# Side-chain swaps in a minibinder against a Streptomycetaceae helicase associated domain-containing protein

The covered surface of the target, a helicase associated domain-containing protein from Streptomycetaceae, lay mainly along its N-terminal helix and a second helical stretch. It mixed nonpolar patches with arginines, aspartates and glutamines. The structures here are models, and every effect on binding is a computational judgement of the modelled interface, not a measurement.

Target sequence: MAFISWQRAYAVARQWWLESDGRVDWPALPADTIFENEQLGRWIVAQRGGCPGLEADQRDLLAAIGVEEDPGLVAAKAAAEAKPVVSRADRFQQGTAALAAFVEREQHADVRRPHKEPLETVAAGPEGEQVVVSHFALGTWLNNQKSRRGS

Starting 90-residue binder: PRWAKRRWRRRGPGSRRNRRERFISARFIRRELRVPEGGLAALERLLDDIPDMDDEEFAARLREIEPDVSDESLEIVVLFLRLFFYEPVQ

The binder's helix 1 lay against target R8, Y10, A11, R14 and Q15. Its helix 4 touched some of these along with target Q7, D57 and L61, while its N-terminal loop reached target D57 and D60. Each variant was compared with the parent sequence, meaning the best design up to that point.

## R to N at position 6

Swapping R to N at position 6 left computed binding about level. Binder R6 had formed a salt bridge with target D57, whereas the short, neutral asparagine found no steady partner. Binder R2 also lost its bridge to target D60, so both loop bridges appeared dispensable in this background.

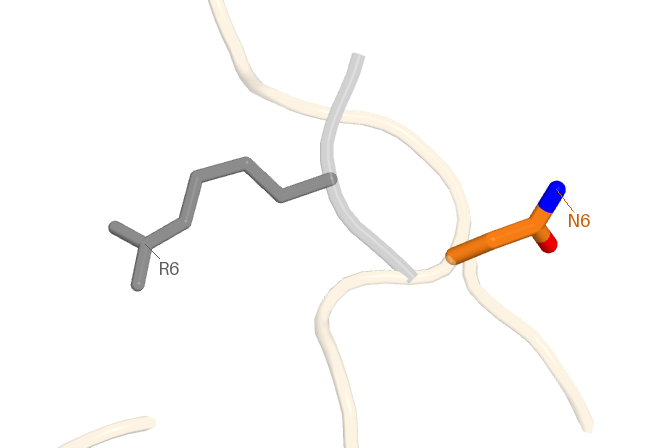
R to N at position 6, with the old binder laid onto the new pose, the old side chain gray and the new one orange; target residues, blue in close-ups, are too distant to be drawn. Here and below, any dashes link polar atoms that lie close in one sampled model; some don't hold up in repeat predictions, and the text doesn't count them.

## F to H at position 80

The predicted effect of F to H at position 80 was strongly negative. In binder helix 4, F80 had rested against target Q7, Y10 and A11, and with histidine the complex could not be modelled reliably. A smaller, more polar ring probably suited this largely nonpolar patch poorly.

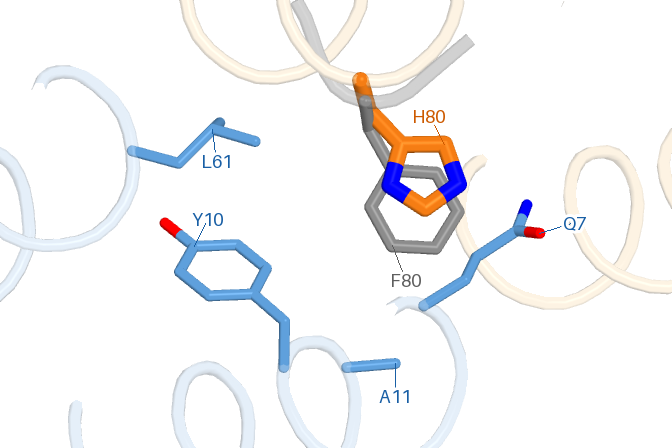
F to H at position 80, with target Q7, Y10, A11 and L61.

## R to E at position 2 and F to A at position 80

Together, R to E at position 2 and F to A at position 80 sent computed binding sharply down. No dependable binding arrangement emerged. Glutamate reversed the charge that had paired with target D60, and alanine removed the ring covering target Q7, Y10 and A11. Either could have contributed.

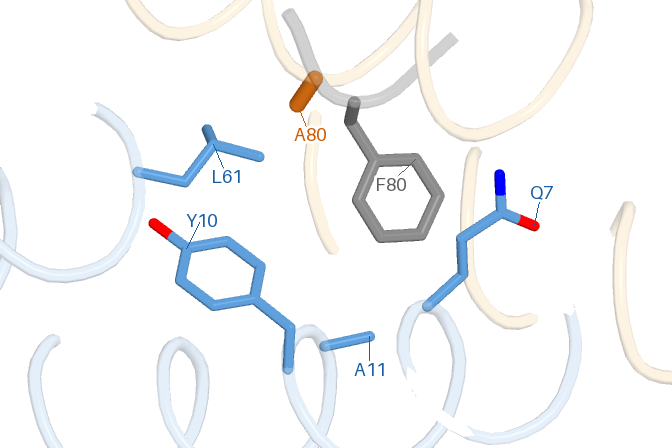
F to A at position 80, with target Q7, Y10, A11 and L61.

## F to Y at position 84

The variant with F to Y at position 84 underperformed in silico. Phenylalanine had packed against target Q7, but tyrosine only grazed target I4 and Q7. The added hydroxyl may have kept the ring from settling, and a new contact between binder E21 and target I4 did not make up for the swap.

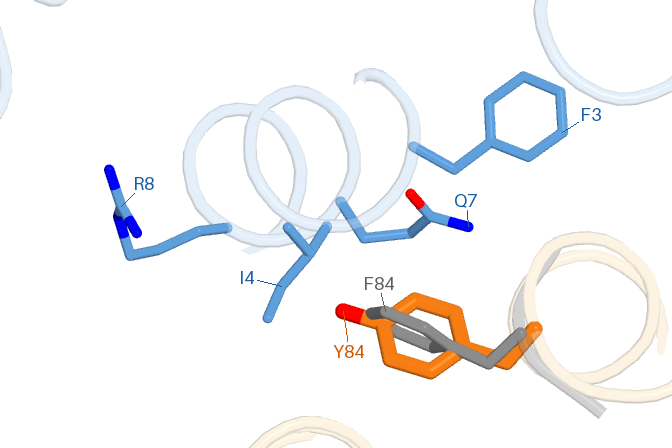
F to Y at position 84, with target F3, I4, Q7 and R8.

## R to N at position 82

R to N at position 82 made little predicted difference. The salt bridge from binder helix 4 to target D57 dwindled to a faint touch, while binder E21 gained packing on target I4. The starting design, which remained the parent sequence, seemed able to spare this bridge.

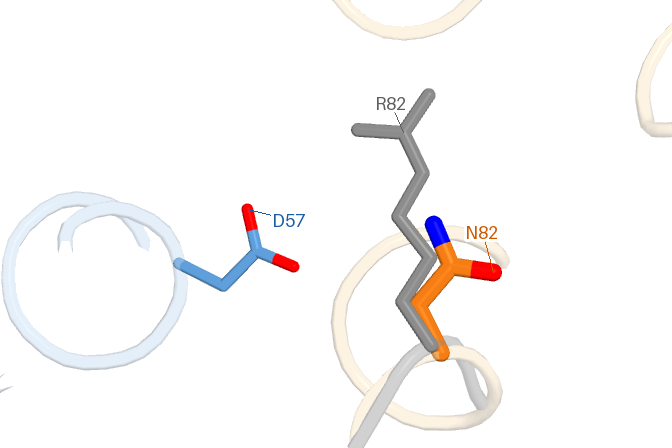
R to N at position 82, with target D57.

## F to K at position 28

Computed binding fell steeply with F to K at position 28. The ring in binder helix 1 had lain across target Y10, A11 and R14, and without it the binder's placement was uncertain. Lysine offered no flat face and would have brought positive charge near target R14, both plausible penalties.

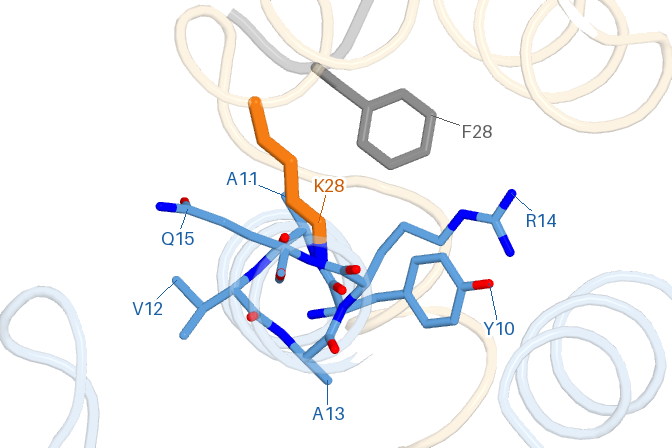
F to K at position 28, laid onto the earlier design's pose, with target residues including Y10, A11 and R14.

## W to Y at position 8

W to Y at position 8 had a positive predicted effect. Tryptophan in this binder loop had held no steady contact, whereas tyrosine packed against target D57 and hydrogen-bonded to it, as suits a hydroxyl beside a carboxylate. Binder R6 gained packing on target A56 and took over the bridge to target D60 from binder R2. Binder E72 also paired with target R14, so the benefit may have been spread out. This variant became the parent sequence.

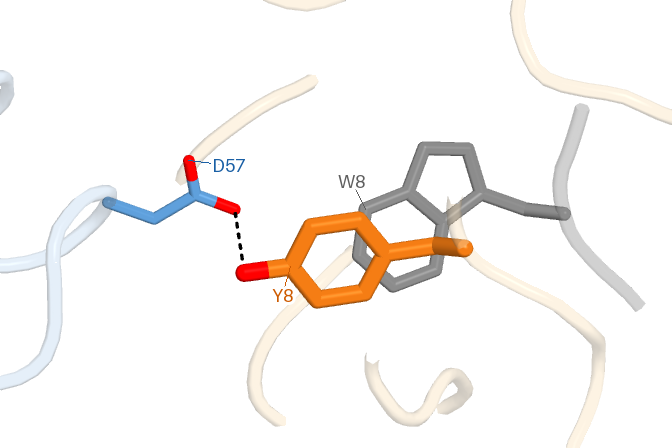
W to Y at position 8, with target D57.

## R to K at position 20 and E to K at position 32

The combination of R to K at position 20 and E to K at position 32 was expected to hurt badly. It gave no trustworthy model of the complex. Binder R20 had packed on target I4, close to the like charge of target R8, and binder E32 had bridged to target R14. Turning that attraction into repulsion was a plausible cause, though neither swap was tested alone.

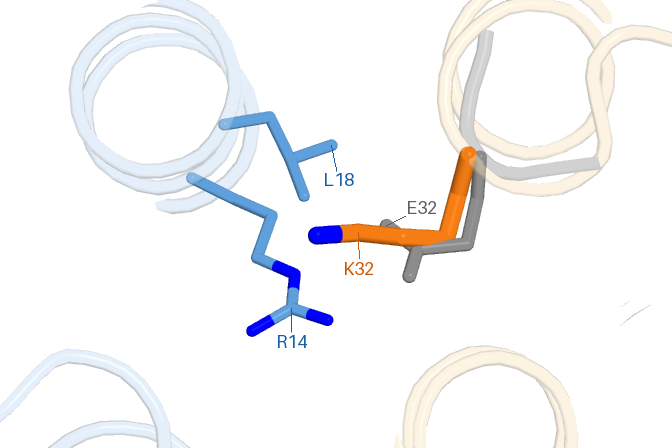
E to K at position 32, laid onto the earlier design's pose, with target R14 and L18.

## K to A at position 5

With K to A at position 5, computed binding went down. Neither residue at this binder loop position held a steady contact with the target, so the contacts did not explain the loss.

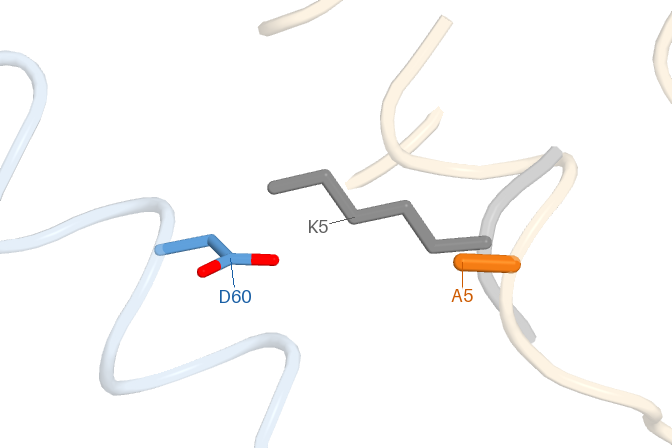
K to A at position 5, with target D60.

## F to L at position 28

The variant with F to L at position 28 underperformed by a wide margin in silico. As with lysine, the packing on target Y10, A11 and R14 gave way to an uncertain placement. Since leucine is nonpolar too, the site probably needed the ring's breadth or flatness as well as its hydrophobicity.

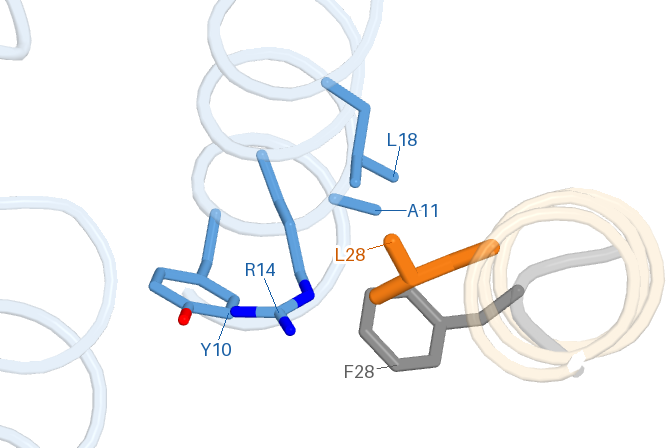
F to L at position 28, with target Y10, A11, R14 and L18.

## Y to W at position 8 and E to Q at position 21

The joint predicted effect of Y to W at position 8 and E to Q at position 21 was negative. Tryptophan still packed on target D57 but lacked tyrosine's hydrogen bond. Binder Q21 sat more firmly on target I4 than glutamate had, and binder F80 gained a backbone hydrogen bond to target Q7. The result fitted the earlier preference for tyrosine, although the share due to position 21 was unknown.

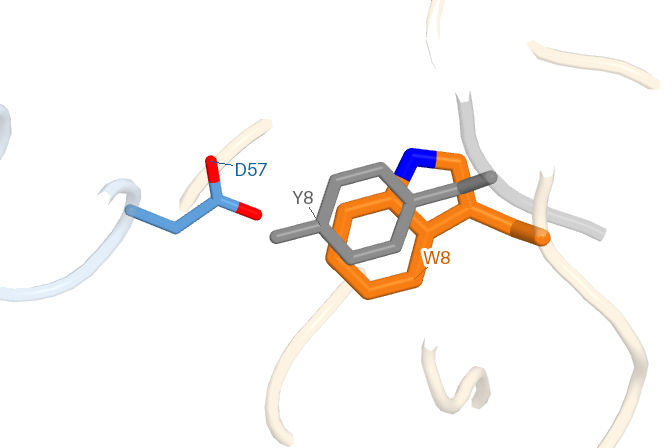
Y to W at position 8, with target D57.

## R to D at position 2 and R to M at position 6

Computed binding dropped heavily under R to D at position 2 and R to M at position 6. Binder R2 had only brushed target D60 and A64, but binder R6 had packed on target A56 and bridged to D57 and D60. Neither replacement kept a steady contact, and the binder shifted. Binder Y8 lost target D57, and binder E72 lost target R14. A less positive loop was probably less drawn to the acidic patch.

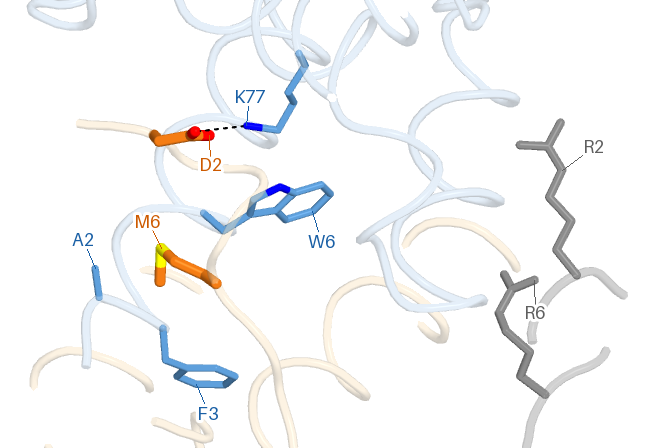
R to M at position 6 and R to D at position 2, with the old binder laid onto the new pose and target A2, F3, W6 and K77 drawn.

## R to K at position 82

R to K at position 82 was expected to hurt considerably. Lysine kept the charge yet scarcely reached target D57. Binder E72 lost its bridge to target R14, while binder R6 gained packing on target D57. Asparagine had given up the same position 82 bridge at little predicted cost in the earlier parent sequence, so that lost bridge alone did not readily explain the size of this drop.

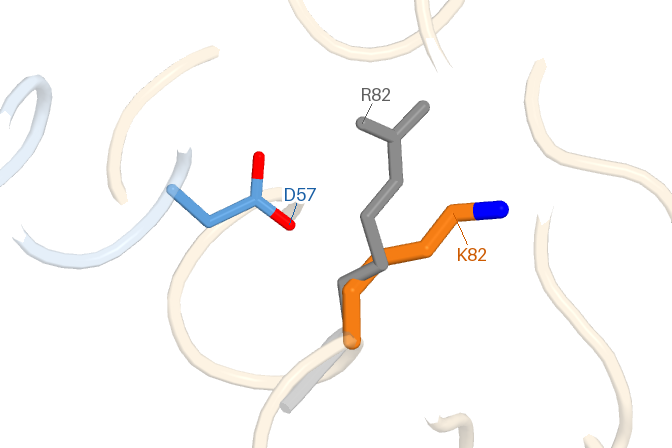
R to K at position 82, with target D57.

## R to D at position 2

On its own, R to D at position 2 lowered computed binding. The light touch on target D60 and A64 vanished, as did the packing of binder R6, Y8 and R20 on target A56, D57 and I4, respectively. Aspartate may have been repelled by the acidic patch. The loss was smaller than in the double variant, suggesting that methionine at position 6 had added to it there.

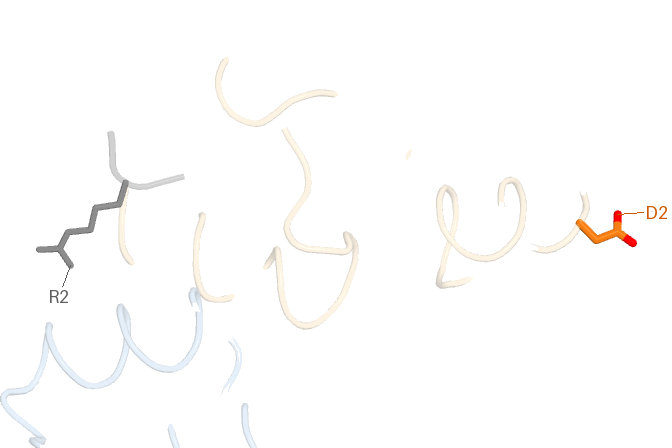
R to D at position 2, with the old binder laid onto the new pose and no target residue near enough to draw.

## R to L at position 17

The variant with R to L at position 17 outperformed the parent sequence in silico. Neither side chain in this binder loop contacted the target steadily, leaving the gain unexplained by contacts. The swap was carried forward alongside binder Y8.

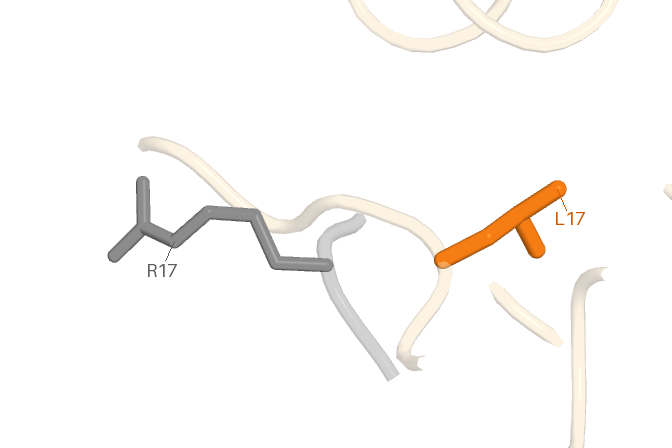
R to L at position 17, with the old binder laid onto the new pose and no target residue within drawing range.

## E to D at position 72 and F to N at position 84

Computed binding went up with E to D at position 72 and F to N at position 84. The shorter acid gave up slight contacts with target R14 and A64. Binder N84 replaced ring packing on target I4 and Q7 with a hydrogen bond to Q7, a natural pairing for amides. Binder I24 gained packing on target Q7, while binder R31 lost packing on target Q15. Both swaps were kept, and neither could be credited separately.

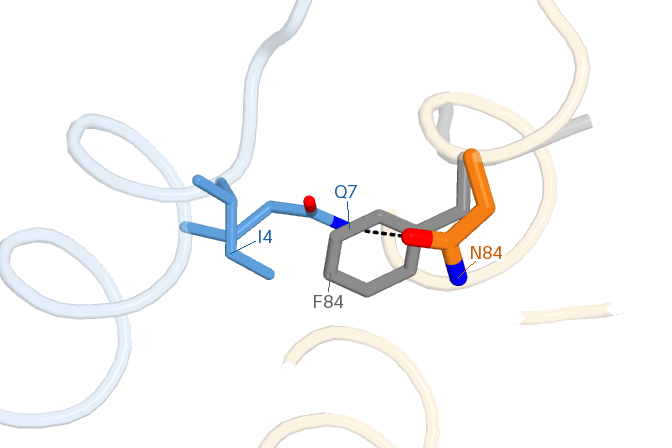
F to N at position 84, with target I4 and Q7.

## The resulting design

The best design overall carried W to Y at position 8, R to L at position 17, E to D at position 72 and F to N at position 84. It far outperformed the start in silico, with a confidently modelled interface. In that model, binder Y8 no longer had a steady hold on target D57, while binder Y86 hydrogen-bonded to D57 and packed on target F3 and E55.

Final sequence: PRWAKRRYRRRGPGSRLNRRERFISARFIRRELRVPEGGLAALERLLDDIPDMDDEEFAARLREIEPDVSDDSLEIVVLFLRLNFYEPVQ

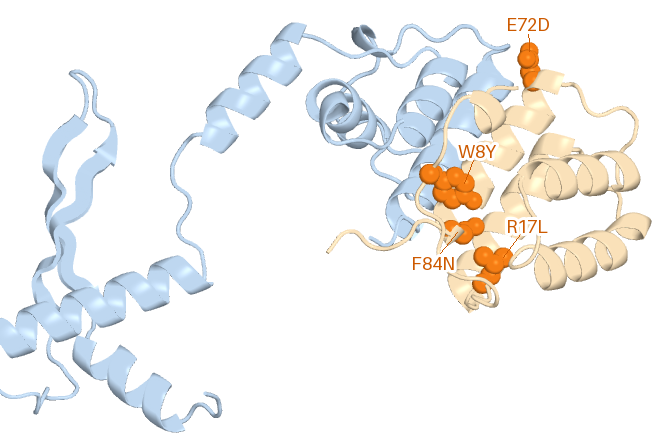
The whole final complex, with the target pale blue, the binder pale orange and the side chains that differ from the start as orange spheres.

## What this target wants from a binder

The predictions favored phenylalanine at binder positions 28 and 80, covering target Y10 and A11 and their neighbors R14 and Q7. Binder I24, I76, L79 and L83 extended this nonpolar packing, but were never varied.

Near target D57 and D60, the models favored positive charge and hydrogen-bond donors: arginine at binder positions 2, 6 and 82, and tyrosine over tryptophan at 8. Asparagine was tolerated at 6 or 82 in the starting background. An acid at binder position 32 complemented target R14, and asparagine at 84 complemented target Q7, though both were tested only in paired swaps. Binder K5 and L17 were preferred without an evident contact.

The predictions argued against giving up either central phenylalanine, and against aspartate at binder position 2, lysine at 82 or tyrosine at 84.